The starting design was an antibody Fv directed against a yippee-like protein from Pentapetalae.

Target sequence: MAEFGGNPFYSCRNCLNPLAFQDDLLSKTFKAVSGDAYMFQYAMNIVLGRREEKKLMTGVYTIANIYCGKCGQELGWHYLRAHDPKQKYKEGNFILEKLKMIKEQY

Starting design: VH: EVQLVQSGAEVKKPGESLKISCKGSGYTFTKSYIGWVRQMPGKGLEWMGLIYLGDGYTEYSPSFQGQVTISADKSITTAYLQWSSLKASDTAMYYCARQNPLLGFALDSWGQGTLVTVSS VL: DIVMTQTPLSSPVTLGQPASISCRSSQSLDSDDQGTFLSWLQQRPGQPPRLLIYEASNRASGVPDRFSGSGAGTDFTLKISRVEAEDVGVYYCMQSLKSPDTFGGGTKVEIK

This is the structural model for those sequences.
């Protein structure tokens, strides 16, 4: 708690529920339908949806959609499995849509 | 700082075997890919393949499949490129490079190159 | 294989003047879940290649801002706003969307 001021984080734009620390940010160059999306190695205060098979240009994946644990806003997706071996680095990571977040710092 | 240090230049005869190395430092090795690139004298760049250092997954360009073996020893953070029987046409500069999936698999750090000369 | 075609093959440029290098791919390099799988490399005489631009338009760490990349789909451009002596070398585009990864044929930039 006392450490928030030294570690920037991202909150749900709709309800300000904290979602992810900047220290867990891996990449800013992902894409969603809404626009840019960020990959994090960990996300908090979320609810995962049903498992889905998703075919993307980079490969086939098993994902779960991410919802804000406070307000239910759809935020992105979580990679459960990458079926292309070249894409296995994605497994366990969280994609949060940039337009659904606001960056905060104390 | 990411550094890739390759083994030294080699002069070989046709039919001999060779294994060259690429030792990495300054980054998380287990989530990295090492690519190998050939540059024949006076020519452009050719991607040969890659290895994922987390589990040893390899991928080869069809032009090099069956021609070379890509391997790694992650305990010493080293990738290898290996021929069982060299040909004169293997004379080239060979580079290793980190292929960074977070940068769209761009080759973001390069070794100094290993010159391999194969002549009778 | 995705074919990468660079033009021009040679670009003699007066010091301080701009240079522009074109790269065309045989297939779109855009993706629906990650950026554009196009990068630019510089190889100075006698040196290994060096990453300049990743994902079409992002400068790699330590690359001067006189280098810029643009484009999407199948058409890409690398620009040097004011060529300096150390910019002499061969420039390659590279795609990493589909295996095998492939390079353009290279563009030699030289001072005239």
């Amino acid at each position: 708690m006392a450490e928030f001021g030294g570690n920037p984080f991202y909150s749900c734009r709709n309800c300000l529920n904290p979602l992810a620390f900047q220290d867990d940010l891996l990449s800013k160059t992902f894409k969603a339908v809404s626009g840019d999306a960020y990959m994090f190695q960990y996300a908090m205060n979320i609810v995962l949806g049903r498992r889905e098979e998703k075919k993307l240009m980079t490969g086939v994946y098993t994902i779960a959609n991410i919802y804000c644990g406070k307000c239910g806003q759809e935020l992105g997706w979580h990679y459960l499995r990458a079926h292309d071996p070249k894409q296995k680095y994605k497994e366990g990571n969280f994609i949060l849509e940039k337009l659904k977040m606001i960056k905060e710092q104390y | 700082e990411v550094q890739l240090v390759q083994s030294g230049a080699e002069v070989k005869k046709p039919g001999e075997s060779l294994k060259i190395s690429c030792k990495g430092s300054g980054y998380t090795f287990t989530k990295s890919y090492i690519g190998w690139v050939r540059q024949m004298p006076g020519k452009g760049l050719e991607w040969m393949g890659l290895i994922y250092l987390g589990d040893g997954y390899t991928e080869y360009s069809p032009s090099f499949q069956g021609q070379v073996t890509i391997s790694a020893d992650k305990s010493i953070t080293t990738a290898y490129l290996q021929w069982s029987s060299l040909k004169a046409s293997d004379t080239a500069m060979y580079y290793c490079a980190r292929q960074n999936p977070l940068l769209g698999f761009a080759l973001d750090s390069w070794g100094q190159g290993t010159l391999v000369t194969v002549s009778s | 294989d995705i074919v990468m075609t660079q033009t021009p093959l040679s670009s003699p440029v007066t010091l301080g003047q701009p240079a522009s290098i074109s790269c065309r791919s045989s297939q779109s390099l855009d993706s629906d879940d990650q950026g554009t799988f196009l990068s630019w490399l510089q190889q100075r005489p006698g040196q290994p290649p060096r990453l300049l631009i990743y994902e079409a338009s992002n400068r790699a760490s330590g690359v001067p801002d006189r280098f810029s990349g643009s484009g999407a789909g199948t058409d890409f451009t690398l620009k040097i706003s004011r060529v300096e002596a150390e910019d002499v070398g061969v420039y390659y585009c590279m795609q990493s969307l589909k295996s095998p990864d492939t390079f353009g044929g290279g563009t030699k930039v030289e001072i005239k």

Binder residues carry the prefix H: (heavy chain) or L: (light chain), target residues carry none, and numbering is sequential along each chain. All structures and effects on binding were computational predictions rather than measurements.

The heavy chain sat mainly against the target's Pro85 to Tyr89 segment. H:Tyr33, H:Tyr57 and H:Phe105 surrounded Lys86, which formed a salt bridge with L:Asp101, while H:Pro101, H:Leu102 and H:Phe105 of CDR-H3 met Tyr89. CDR-L1 lay across two other stretches, Thr29 to Lys31 and Leu56 to Thr58. Each step was made from, and compared with, the best design so far, termed the reference.

Carrying L:Q34Y, the binder formed a weaker predicted interaction than the starting design. The glutamine had rested on Phe30 and hydrogen-bonded to Tyr89 and Lys90. Tyrosine stayed on Phe30 but bonded to Thr29 instead, suggesting that a flexible amide suited this site better than a ring.

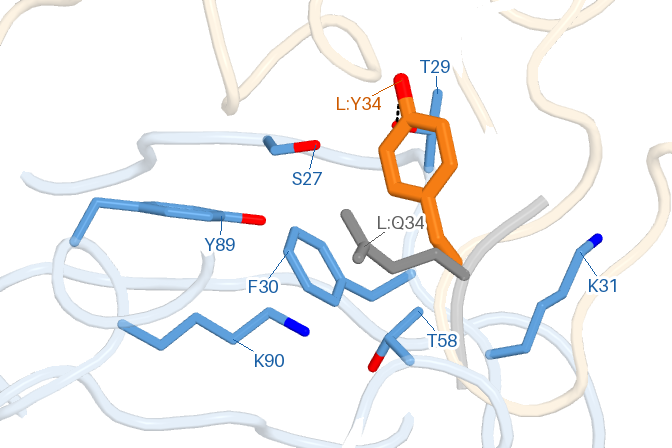
L:Q34Y, with the old side chain in gray, the new in orange, and target residues including Thr29, Phe30, Tyr89 and Lys90 in blue. These views use one predicted model apiece and draw its polar contacts as dashes; only those that persist from model to model count as bonds in the text.

The joint effect of H:L102P and L:D32E was to reduce predicted binding sharply. The leucine had contacted Leu26 and Tyr89, and the aspartate Leu56 and Met57. The variant could not be placed reliably on the target, and neither change could be singled out as the cause.

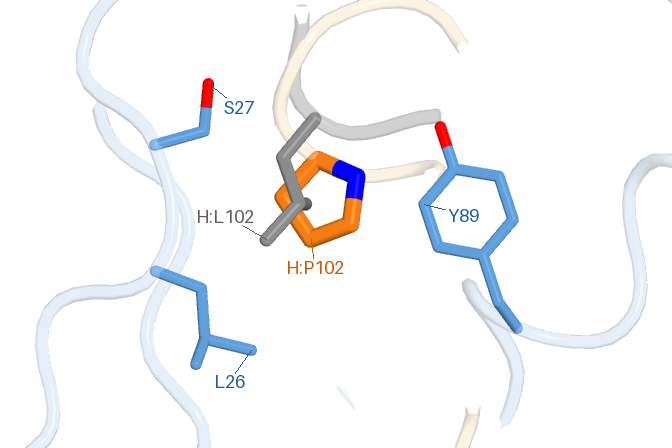
H:L102P with Leu26, Ser27 and Tyr89.

The model indicated that H:P101G strengthened the interface. Proline's packing against Tyr89 gave way to a backbone hydrogen bond with that residue, plausibly because glycine frees the main chain and supplies the amide hydrogen that proline lacks. In CDR-L1, a hydrogen bond to Lys31 appeared and those to Lys90 and Thr29 were lost. This variant became the reference.

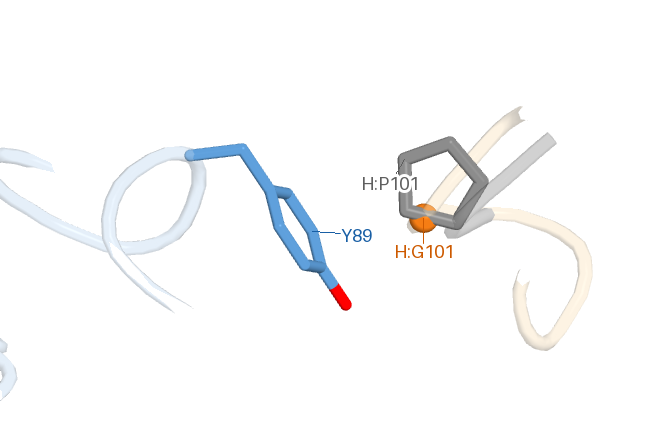
H:P101G beside Tyr89.

Predicted binding with L:D32L worsened greatly. The CDR-L1 aspartate had lain against Leu56 and Met57 and hydrogen-bonded to the Met57 backbone. Leucine, similar in size but unable to form that bond, only grazed Lys31 and Met57, which pointed to a need for a polar anchor.

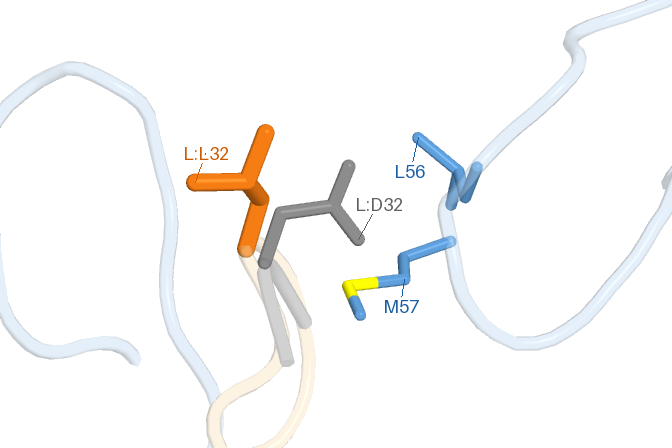
L:D32L with Leu56 and Met57.

According to the model, L:D32Y moved binding downward from the reference. Tyrosine preserved both the packing and the bond to the Met57 backbone. However, the salt bridges from L:Asp33 to Lys90 and from L:Asp101 to Lys86 disappeared, so accommodating the ring may have disturbed other contacts.

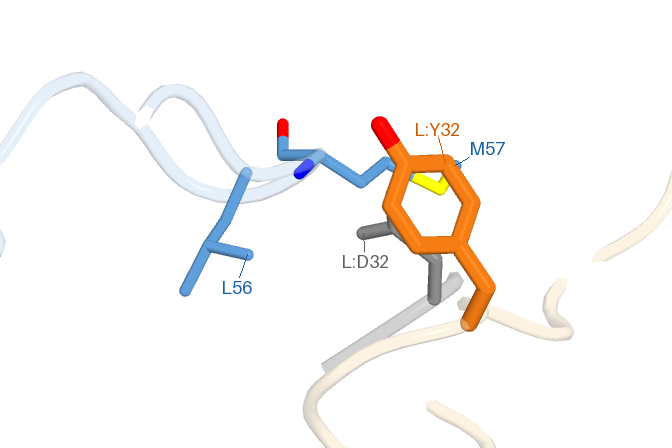
L:D32Y with Leu56 and Met57.

The H:D55A variant was assessed computationally as an impaired binder. This CDR-H2 aspartate had formed a salt bridge with Lys88, whereas alanine found no stable partner. Loss of the charge pair was the simplest explanation, although some CDR-L1 contacts also lapsed.

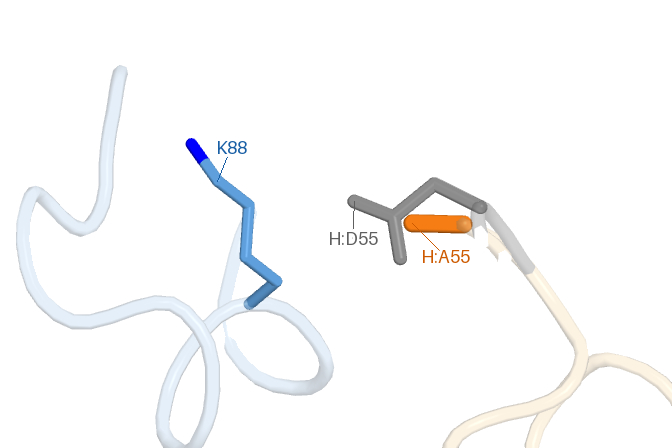
H:D55A near Lys88.

With L:Q34F, the modelled interaction was weaker than that of the reference. Phenylalanine kept the contact with Phe30 but could not reproduce the hydrogen bond to Tyr89. As with tyrosine, aromatic packing appeared a poor exchange for the glutamine amide.

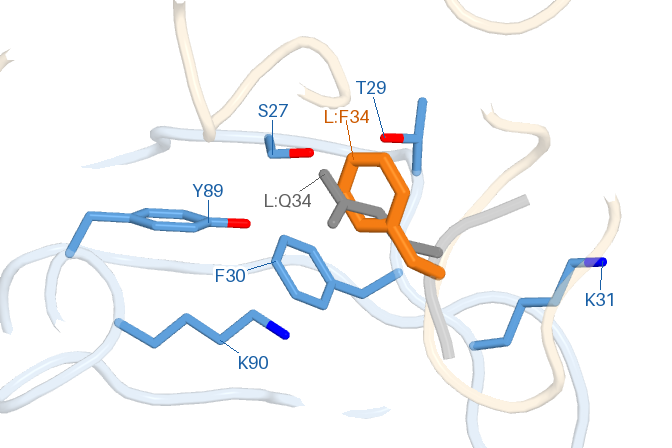
L:Q34F among Thr29, Phe30, Tyr89 and Lys90.

What H:Y57I and L:E55S did together was lower predicted binding. In CDR-H2, isoleucine retained Pro85 but lost the tyrosine's contact with Lys86. In CDR-L2, the short serine merely brushed Thr29, to which glutamate had hydrogen-bonded. The salt bridge to Lys88 also broke, and any of these losses could have contributed.

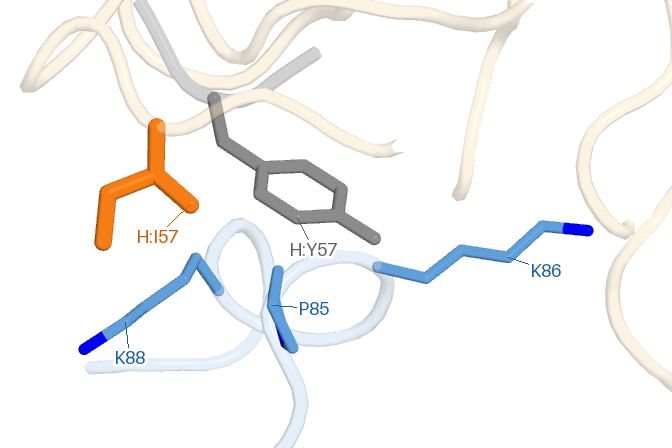
H:Y57I with Pro85, Lys86 and Lys88.

In the model, H:L102P combined with L:G35E strengthened the interface. Proline kept the leucine's packing against Leu26 and Tyr89 and added a backbone hydrogen bond to Ser27. Where glycine had scarcely reached the target, L:Glu35 settled against Thr29 and bonded to it backbone to backbone. L:Gln34 lost its bond to Tyr89, which was evidently dispensable here. Both changes were carried forward, their separate contributions unknown. The result cast suspicion on L:D32E in the earlier pairing, although the reference had since changed.

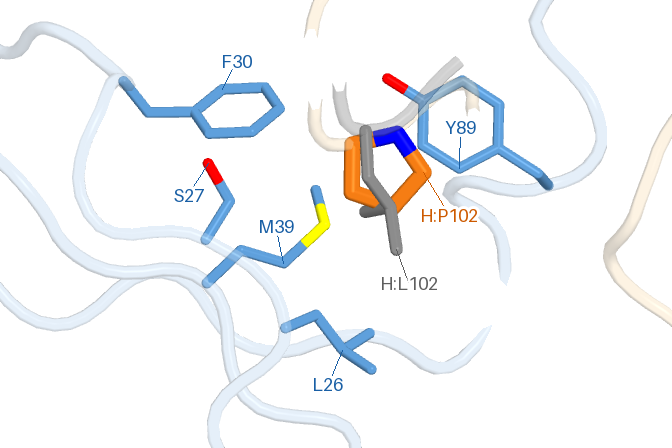
H:L102P with Leu26, Ser27, Phe30, Met39 and Tyr89.

Computed binding with L:D32F deteriorated markedly. Like leucine, phenylalanine lost the Met57 backbone bond and only skimmed Lys31 and Met57. The milder penalty for tyrosine, which had kept that bond, supported a role for hydrogen bonding beside this hydrophobic patch.

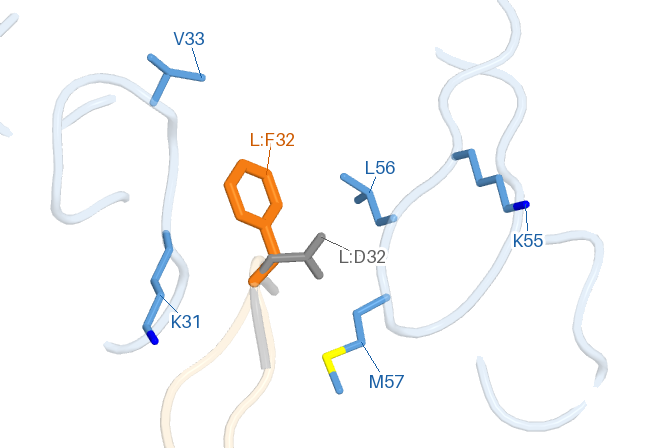
L:D32F near Lys31, Leu56 and Met57.

After L:E55L, predicted binding moved upward relative to the reference. Leucine gave up the glutamate's hydrogen bond to Thr29 but remained packed against it, and L:Gln34 took over as a bonding partner. H:Tyr33 also gained a bond to the Tyr89 backbone. Threonine bears a methyl group as well as a hydroxyl, so a nonpolar neighbor of sufficient reach may have suited it. The change was retained.

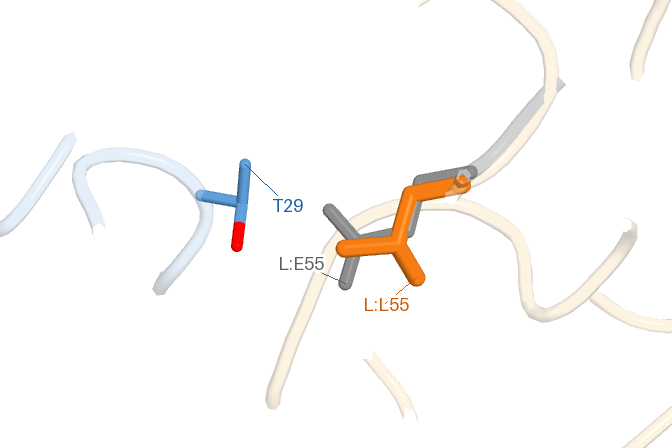
L:E55L beside Thr29.

For the variant bearing H:Y33V and L:S99I, the computed verdict was impaired binding. The CDR-H1 tyrosine had packed against Lys86 and Tyr89 and bonded to both backbones, while valine made no lasting contact. In CDR-L3, isoleucine replaced the serine's hydrogen bond to Lys86 with packing. New bonds from H:Tyr52 to the Lys86 and Lys88 backbones apparently did not compensate fully.

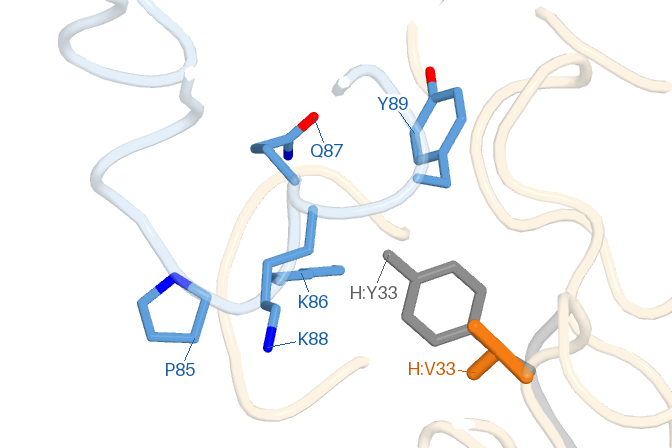
H:Y33V with the Pro85 to Tyr89 segment.

Bearing H:L103V, the binder had a far weaker predicted interaction than the reference. This CDR-H3 leucine had made only marginal contact with Leu26 and Ser27, and valine made none that persisted. The salt bridge from H:Glu59 to Lys86 was lost, but the contacts did not explain so large an effect.

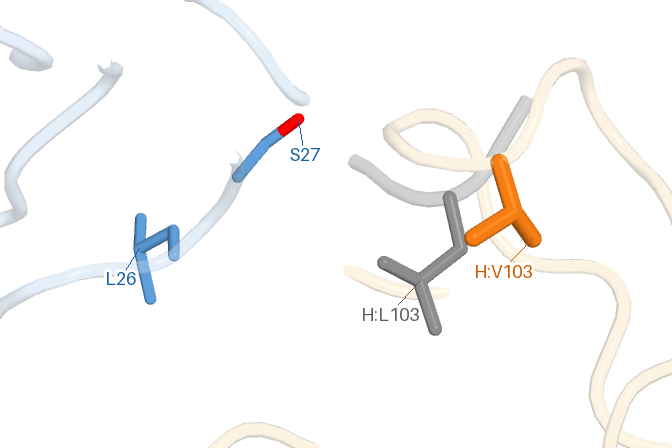
H:L103V near Leu26 and Ser27.

H:L50I essentially left predicted binding as it was. Both isomers sat in CDR-H2 at the fringe of Lys86. Salt bridges from H:Asp55 and H:Glu59 disappeared without evident cost, a caution against reading much into any one such pair. The reference kept leucine.

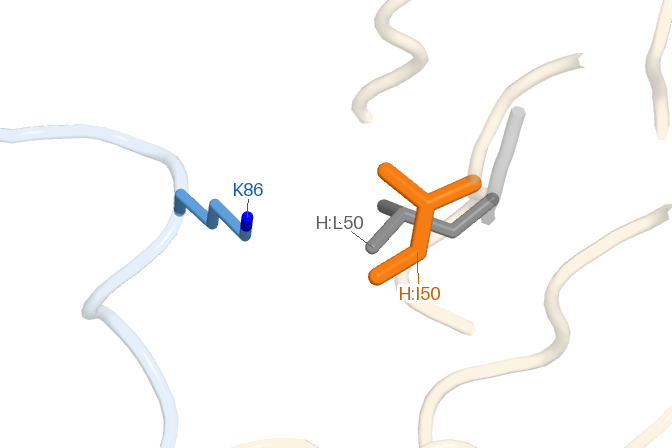
H:L50I near Lys86.

The model reported that H:Y33F with the reversion L:E35G weakened the interface severely. Phenylalanine still lay against Lys86 and Tyr89 but lacked the hydroxyl to bond to their backbones, and glycine relinquished the packing and backbone bond at Thr29. Lost hydrogen bonding was a likely cause, though it could not be apportioned between the sites.

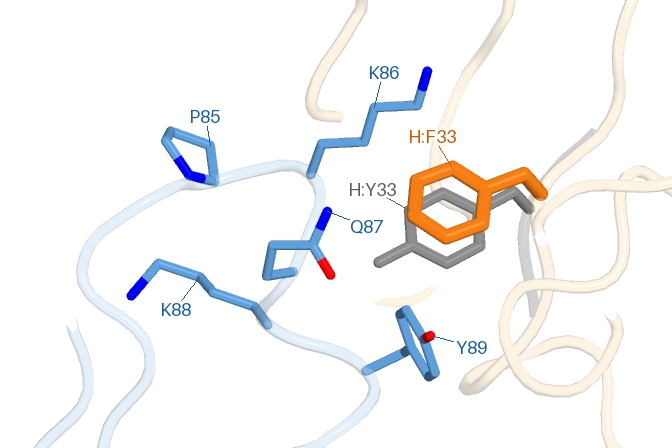
H:Y33F with the Pro85 to Tyr89 segment.

Modelled binding with H:Y33R fell steeply. Arginine kept none of the tyrosine's contacts, the binder shifted on the target, and CDR-H2 lost interactions with Lys86, Lys88 and Tyr89. A flexible cation was probably ill suited to replace a ring beside this lysine-rich segment.

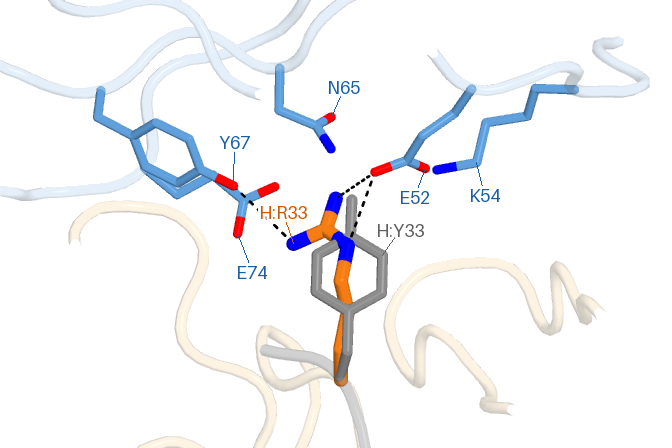
H:Y33R, with the old binder overlaid on the new pose, near Glu52, Lys54, Asn65, Tyr67 and Glu74.

The H:P102V variant was predicted to be an equivalent binder. Valine kept the backbone bond to Ser27 and the packing against Tyr89, though not against Leu26, suggesting that the proline ring itself was not required. Proline remained in the reference.

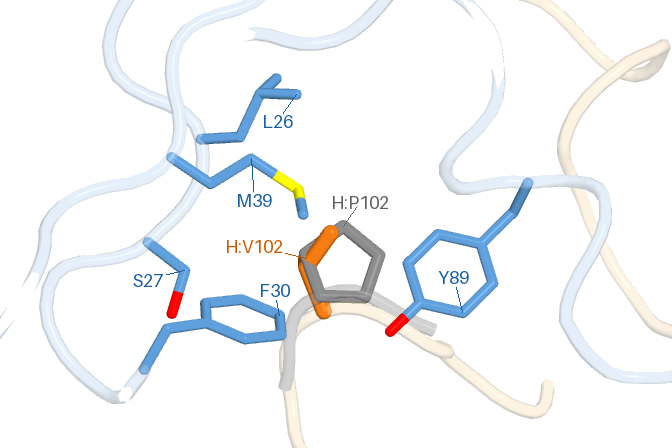
H:P102V with Leu26, Ser27 and Tyr89.

The best design overall carried H:P101G, H:L102P, L:G35E and L:E55L. Its interface was modelled with confidence, and its predicted binding was far better than that of the starting design.

Final design: VH: EVQLVQSGAEVKKPGESLKISCKGSGYTFTKSYIGWVRQMPGKGLEWMGLIYLGDGYTEYSPSFQGQVTISADKSITTAYLQWSSLKASDTAMYYCARQNGPLGFALDSWGQGTLVTVSS VL: DIVMTQTPLSSPVTLGQPASISCRSSQSLDSDDQETFLSWLQQRPGQPPRLLIYLASNRASGVPDRFSGSGAGTDFTLKISRVEAEDVGVYYCMQSLKSPDTFGGGTKVEIK

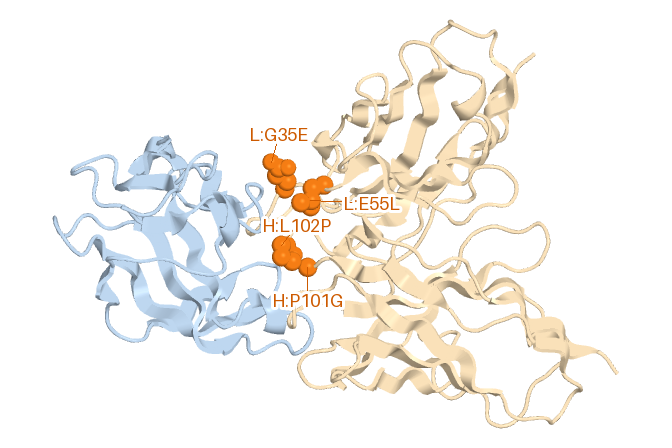
The final complex, with the target in pale blue, the binder in pale orange, and side chains that differ from the start as orange spheres.

Taken together, the predictions favored a binder that combined packing with hydrogen bonds to or from the main chain. Along Pro85 to Tyr89, they favored aromatic residues at H:33, H:52, H:57 and H:105, with the acidic H:Asp55, H:Glu59 and L:Asp101 facing the lysines. H:Tyr33 offered both a ring and a hydroxyl, and every variant lacking it fared worse. In CDR-H3, the preference was for glycine at H:101, a compact proline or valine at H:102, and leucine at H:103.

On the light chain, the predictions favored aspartate at L:32 against the Met57 backbone and glutamine at L:34 on Phe30, with the unvaried L:Asp33 linking Lys31, Thr58 and Lys90. Thr29 was best served by leucine at L:55 and glutamate at L:35, although the latter was tested only in paired changes. The changes to avoid were nonpolar or aromatic residues at L:32, rings at L:34, arginine at H:33, removal of the H:55 carboxylate, and valine at H:103.